Nanobody design against a Pseudomonas NUDIX hydrolase

Target, a NUDIX hydrolase from Pseudomonas: MKLRATVICKRDGQVLYVRKPKSRWALPGGKIESGETPVQAAVRELSEETGLVNLDLLYLAAYEKDEVTHYVFMTQVPSSIEPSPQNEISACKWLASKNLGDLKASSATKTIVKSYALQG

Starting nanobody, numbered sequentially like the target: EVQLVESGGRLVRTGGSLRLSCAASGFSISGYNMGWFRQAPGKEREVVAAISRTGRTTWHADFVKGRFTISRDNAKNTVYLQMNSLKPEDTAVYYCAAGDEENPNPEYKYWGQGTQVTVSS

Predicted structure:
């Protein structure tokens, strides 16, 4: 069972996605490291991938698929700060929930967004 | 002793409004994310709304979006659920819960006993 922290970042009806070069789009997040809590991993991954810090994270649920457990967090991103690709991430983009069907992303990513962020 | 006590549930007509309260004692809610859940007879408990410890981040389930609003008043150690445009499908026992994000298992830790909301046709 792999444990991951996964963050839905919302702004103005849109959700933030990240990707590595030549990869499908994903929600910010990653493996929970030894000795980390899920929220500590969420904070770390968000900073490492997007440069976003000091955001107020809300735990929503655990989502299990294909031997992976996603601890799903949500945060509101103020319009005054902008995410930017960091480290291994080559791109960040905001996408309205209504356009999720056009996104090249894993089924887990799409399901998580549909479950917790489809409207609003 | 840690307690969450819900109140305000009652019988209301379709289209009506209701405000639920959740009073905490034995701990300060300021350190906790708070949520409202509901369970109808024969159904699994489901999350209705959640609010971060600062109140800056809220989430509402799609089936209540635009109709319900979660809020908190940390000074009164209380969480609220404003319920508008009520439908018979909203009939359930409503539970308040507190989540400790720093727990290695971030599921909600403390739960209230629930308050019954019944929405008549």
């Amino acid at each position: 069972m792999k444990l991951r922290a996964t963050v839905i970042c919302k702004r103005d009806g849109q959700v933030l996605y990240v990707r590595k070069p030549k990869s499908r789009w994903a929600l910010p997040g990653g493996k929970i490291e030894s000795g980390e809590t899920p929220v500590q991993a969420a904070v770390r991954e968000l900073s490492e991938e997007t440069g976003l810090v000091n955001l107020d994270l809300l735990y929503l649920a655990a989502y299990e698929k294909d031997e992976v457990t996603h601890y799903v967090f949500m945060t509101q991103v103020p319009s005054s700060i902008e995410p930017s690709p960091q480290n291994e991430i080559s791109a960040c983009k905001w996408l309205a929930s209504k356009n999720l069907g056009d996104l090249k992303a894993s089924s887990a990513t799409k399901t998580i967004v549909k479950s917790y962020a489809l409207q609003g | 002793e840690v307690q969450l006590v819900e109140s305000g549930g009652r019988l209301v007509r379709t289209g009506g409004s209701l405000r639920l309260s959740c009073a905490a004692s034995g701990f300060s809610i300021s350190g906790y994310n708070m949520g409202w859940f509901r369970q109808a007879p024969g159904k699994e408990r489901e999350v209705v709304a959640a609010i971060s410890r600062t109140g800056r981040t809220t989430w509402h389930a799609d089936f209540v979006k635009g109709r319900f609003t979660i809020s908190r008043d940390n000074a009164k150690n209380t969480v609220y659920l404003q319920m508008n445009s009520l439908k018979p499908e909203d009939t359930a026992v409503y539970y308040c819960a507190a989540g400790d994000e720093e727990n290695p298992n971030p599921e909600y830790k403390y739960w209230g006993q629930g308050t019954q909301v019944t929405v008549s046709s």

All structures and outcomes described here are computed predictions, and none has been checked by experiment.

1. Binder Ile51, in CDR2, changes to Leu. The isoleucine only grazes target Leu58. The variant ranks higher and becomes the working design. Leucine is just as peripheral, but binder Asn33 trades its packing against target Leu58 for a hydrogen bond to the backbone of target Tyr59, and the backbone of binder Thr57 now bonds to target Asp56. Any benefit is probably indirect.

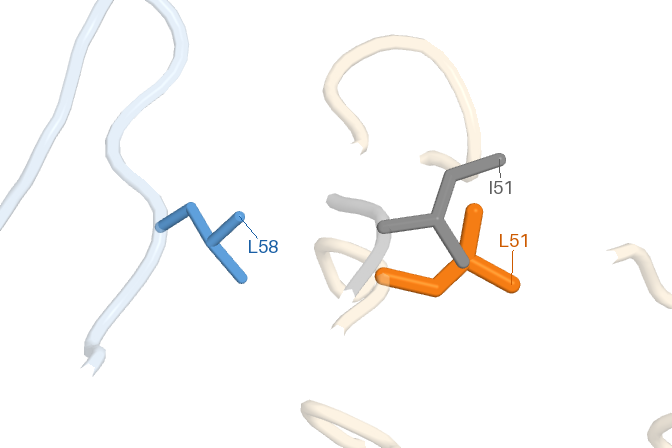
Ile51 to Leu near target Leu58, with the old side chain in gray, the new one in orange and target residues in blue. In every panel, a dashed line is a polar contact in that particular model; the description keeps to bonds found in a majority of the models.

2. Binder Asn105, a CDR3 residue with no lasting target contact, changes to Met. Predicted binding is essentially unchanged, and Asn105 stays. Methionine reaches target Tyr71, but this added nonpolar contact apparently contributes little.

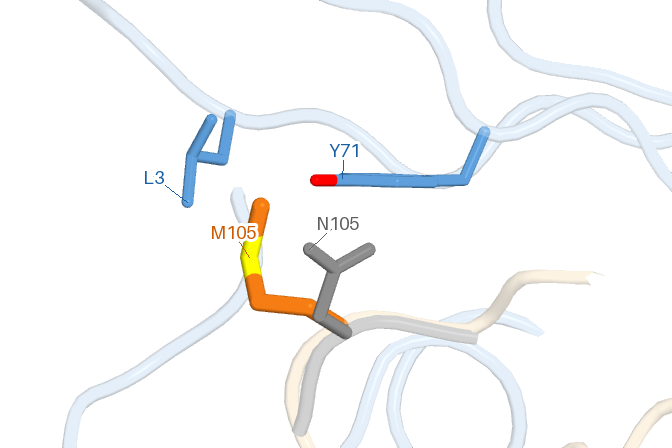
Asn105 to Met, with target Leu3 and Tyr71.

3. Binder Trp59, in CDR2, changes to Met. The tryptophan lies against target Leu60, Met74 and Tyr116 and hydrogen-bonds to the Tyr116 backbone. The result is a far poorer predicted binder and is set aside. Methionine touches the same residues but cannot donate that bond. The hydrogen bonds gained in round 1 also disappear, as does the contact of binder Asp62 with target Gln119. The site seems to need the broad indole ring, its NH group, or both.

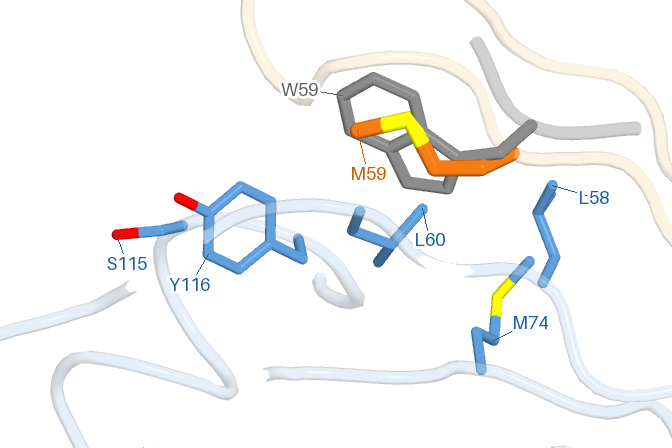
Trp59 to Met among target residues including Leu60, Met74 and Tyr116.

4. This round changes binder Asn33 to Thr, Leu51 to Ile and Thr57 to Ile. Asn33, in CDR1, bonds to the target Tyr59 backbone, and Leu51 brushes target Leu58. Thr57, in CDR2, bonds to target Asp56 and rests on target Leu58 and Met74. Predicted binding is reduced, and none of the changes is kept. Thr33 loses the backbone bond, Ile51 remains marginal, and Ile57 touches target Asp56 and Leu58 without hydrogen bonding. Lost polar contacts are a plausible cause, though no single change can be blamed.

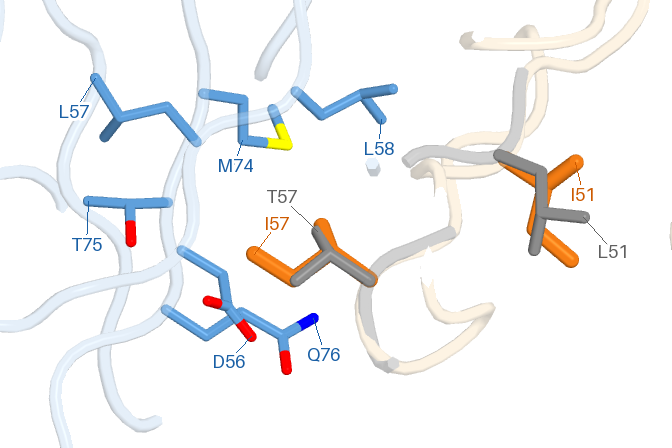
Thr57 to Ile and Leu51 to Ile, with target residues including Asp56, Leu58 and Met74.

5. Binder Pro106, in CDR3, changes to Leu. The proline sits against target Pro38, Tyr59 and Tyr71. The variant ranks about level with the working design, which keeps proline. Leucine makes no stable target contact, suggesting that the proline's packing adds little.

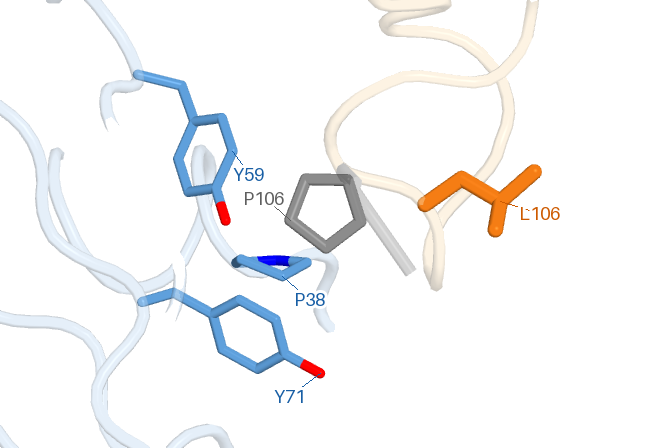
Pro106 to Leu, with target Pro38, Tyr59 and Tyr71.

6. Binder Thr57 changes to Ala. The threonine hydrogen-bonds to target Asp56 and contacts target Leu58 and Met74. This change is expected to reduce affinity sharply, so Thr57 stays. Alanine only skims target Leu58 and Gln76. Threonine probably suits this spot because it offers both a hydroxyl for the polar loop and a methyl group for the neighboring strands.

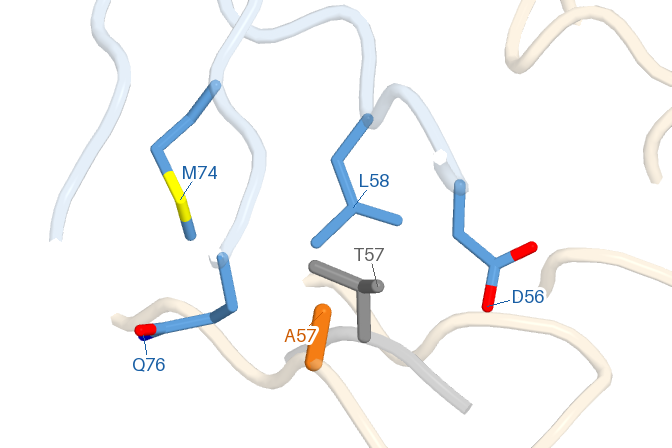
Thr57 to Ala, with target Asp56, Leu58, Met74 and Gln76.

7. Binder Arg56, in CDR2, changes to Ser. The arginine makes only glancing contact with target Asp56. The variant ranks lower and is dropped. Serine's contact is equally faint, so the contacts do not explain the result. Loss of a longer-range attraction to the aspartate is one possibility.

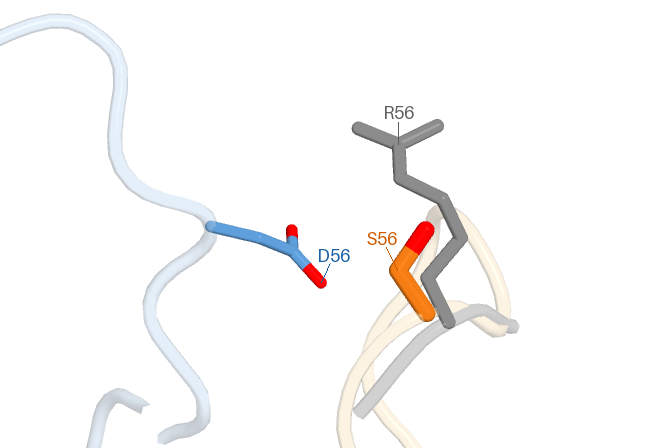
Binder Arg56 to Ser beside target Asp56.

8. Binder Ser52, in CDR2, changes to Glu. The serine hydrogen-bonds to target Asp56 and touches target Leu58. Predicted binding is greatly reduced, and Ser52 is retained. The variant cannot be placed reliably on the target, so its contacts are unknown. A longer, negative side chain would likely crowd the site and repel the aspartate.

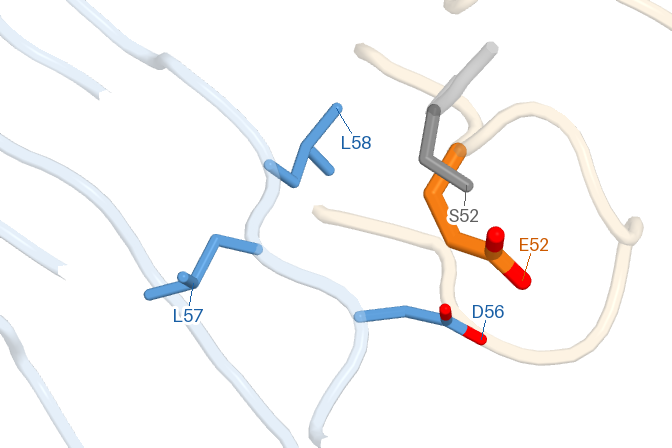
Ser52 to Glu, with target Asp56, Leu57 and Leu58.

9. Binder Glu101, in CDR3, changes to Leu. The glutamate rests against Val39 in a target helix. The variant is a better predicted binder and becomes the working design. Leucine keeps that contact and adds target Tyr59. Binder Asn33 and Glu107 also settle against this tyrosine, with Glu107 forming a hydrogen bond. A nonpolar side chain probably fits the valine and aromatic ring better than a carboxylate, which is costly to shield from water.

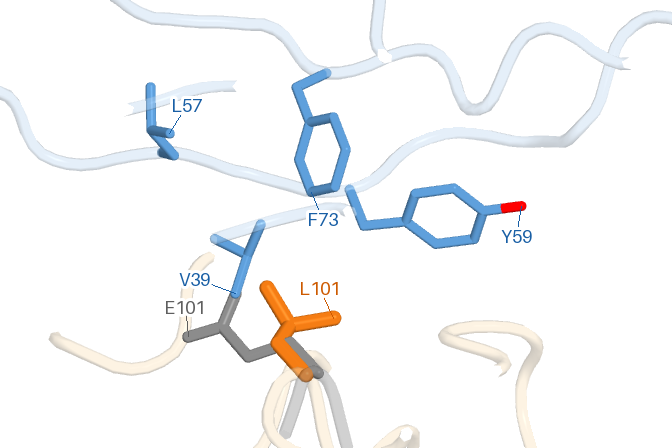
Glu101 to Leu, with target Val39, Leu57, Tyr59 and Phe73.

10. Binder Leu51, at the fringe of target Leu58, changes back to Ile. The ranking hardly moves, and the working design keeps Leu51. Isoleucine is similarly peripheral. Binder Thr57 gains a bond to the target Asp56 backbone and contact with target Thr75, while binder Leu101 reaches target Phe73. Leucine's advantage in round 1 thus appears to depend on the surrounding sequence.

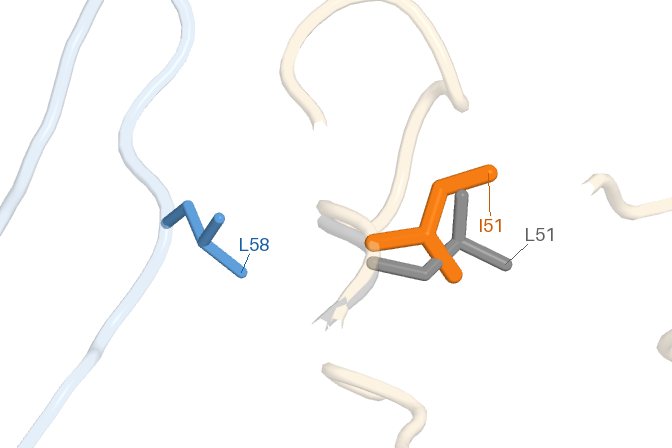
Leu51 to Ile near target Leu58.

11. Binder Asn33 changes to Gln. The asparagine lies against target Tyr59 and bonds to its backbone. Predicted binding is about the same, so the change is not adopted. The longer amide preserves both interactions and reaches target Leu58, with extra packing elsewhere. Retaining the backbone bond may be why it is tolerated.

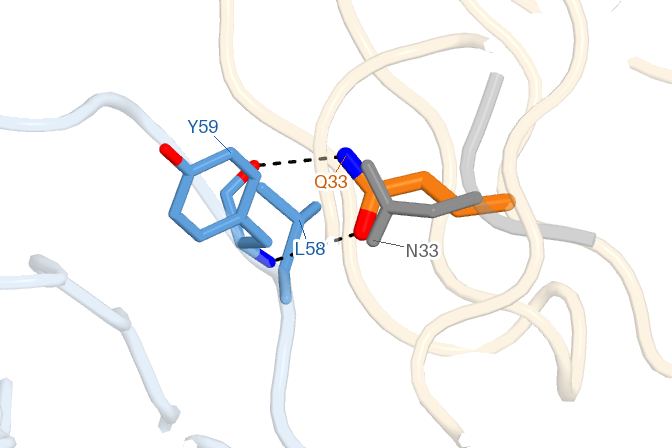
Asn33 to Gln, with target Leu58 and Tyr59.

12. This round changes binder Asn33 to Gln, Leu51 to Ile and Arg56 to Ser. Asn33 contacts target Tyr59 and bonds to its backbone, while Leu51 and Arg56 only brush target Leu58 and Asp56, respectively. Predicted binding is improved, and all three changes enter the working design. Gln33 adds contact with target Leu58, and Ile51 stays marginal. Around target Asp56, binder Ser56 forms a hydrogen bond, Arg53 a salt bridge and Thr54 a backbone bond, while Thr57 shifts its bonding to the aspartate's backbone. Binder Glu107 loses its bond to target Tyr59. None of these changes helps alone in rounds 7, 10 and 11, so they may cooperate, although Ser56 is never tested singly alongside Leu101.

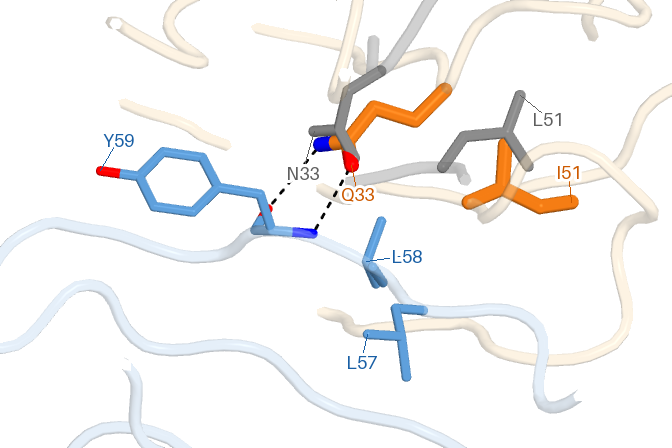
Asn33 to Gln and Leu51 to Ile, with target Leu57, Leu58 and Tyr59.

13. Binder Pro106, still against target Pro38, Tyr59 and Tyr71, changes to Ile. Expected affinity is little altered, and proline stays. Isoleucine keeps the first two partners and exchanges target Tyr71 for Phe73. Together with round 5, this suggests a permissive position.

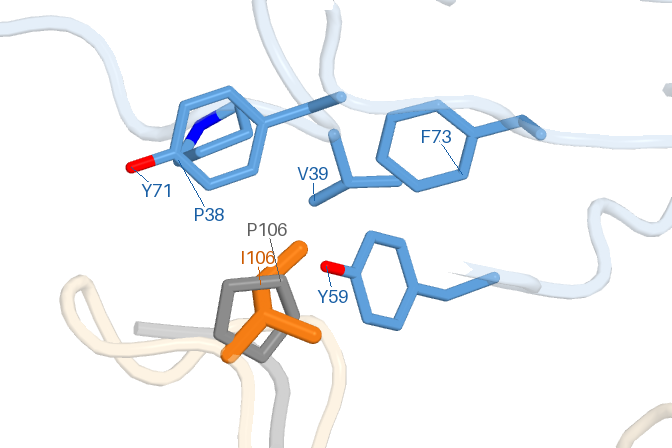
Pro106 to Ile, with target residues including Pro38, Tyr59, Tyr71 and Phe73.

14. Binder Thr54, in CDR2, changes to Tyr. The threonine sits against target Asp56, bonding through both side chain and backbone. The variant ranks about the same and is not carried forward. Tyrosine keeps the packing and backbone bond, but the side-chain bond and the salt bridge from binder Arg53 are lost. New backbone bonds from binder Gly55 and Ser56 to the aspartate may compensate.

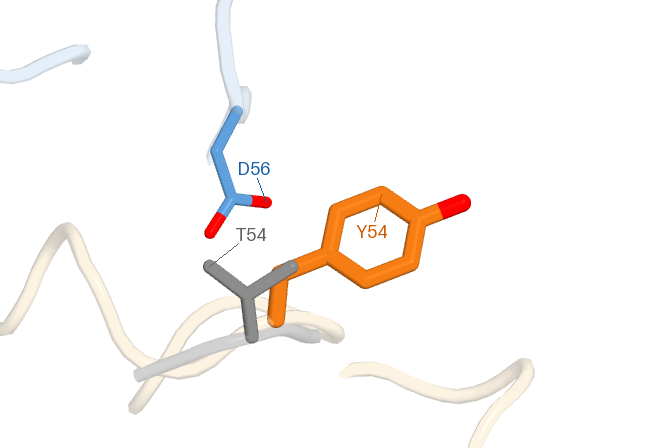
Thr54 to Tyr beside target Asp56.

15. This round changes binder Gln33 to Asp, Ser52 to Ile and Ser56 to Asp. Gln33 contacts target Leu58 and Tyr59 and bonds to the latter's backbone, while both serines bond to target Asp56. The variant ranks far lower and is discarded. No trustworthy bound arrangement emerges, and the changes cannot be judged separately. Replacing the hydroxyls beside the target aspartate with nonpolar bulk and a like charge is a likely contributor.

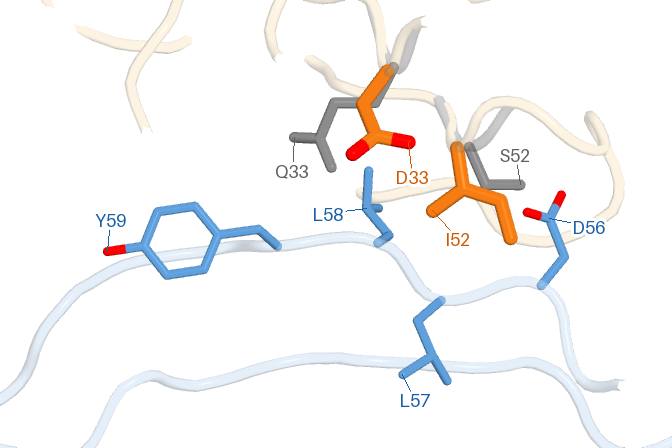
Ser52 to Ile and Gln33 to Asp, laid onto the working design's pose, with target Asp56, Leu57, Leu58 and Tyr59.

The best design overall is the working design from round 12. It differs from the start by Asn33 to Gln, Arg56 to Ser and Glu101 to Leu, and is a far better predicted binder, with a confidently modelled interface.

Its sequence: EVQLVESGGRLVRTGGSLRLSCAASGFSISGYQMGWFRQAPGKEREVVAAISRTGSTTWHADFVKGRFTISRDNAKNTVYLQMNSLKPEDTAVYYCAAGDLENPNPEYKYWGQGTQVTVSS

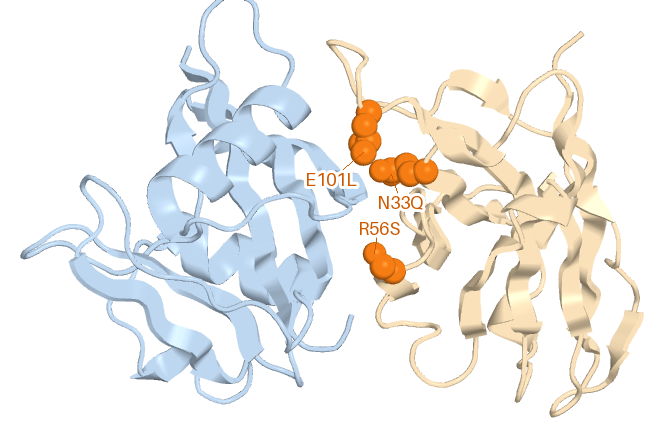
The whole final complex, with the target in pale blue, the binder in pale orange and side chains that differ from the start as orange spheres.

The predictions favor a binder whose CDR2 surrounds target Asp56 with small hydrogen-bond donors. Binder Ser52 and Thr57 have the clearest support, with Thr57 also covering target Leu58 and Met74. Binder Ser56 is favored only in combination, where it and Arg53 both engage the aspartate.

On the nonpolar surface, the predictions favor binder Trp59 against target Leu60, Met74 and Tyr116, and leucine over glutamate at binder position 101, beside target Val39 and Tyr59. Binder position 33 suits an amide that can reach the target Tyr59 backbone. Binder positions 54, 105 and 106 tolerate the changes tried, and the preference at 51 depends on context.

The changes to avoid, by these predictions, are acidic or bulky residues at binder position 52, loss of the threonine at 57, methionine in place of the tryptophan at 59 and, probably, any added negative charge close to target Asp56.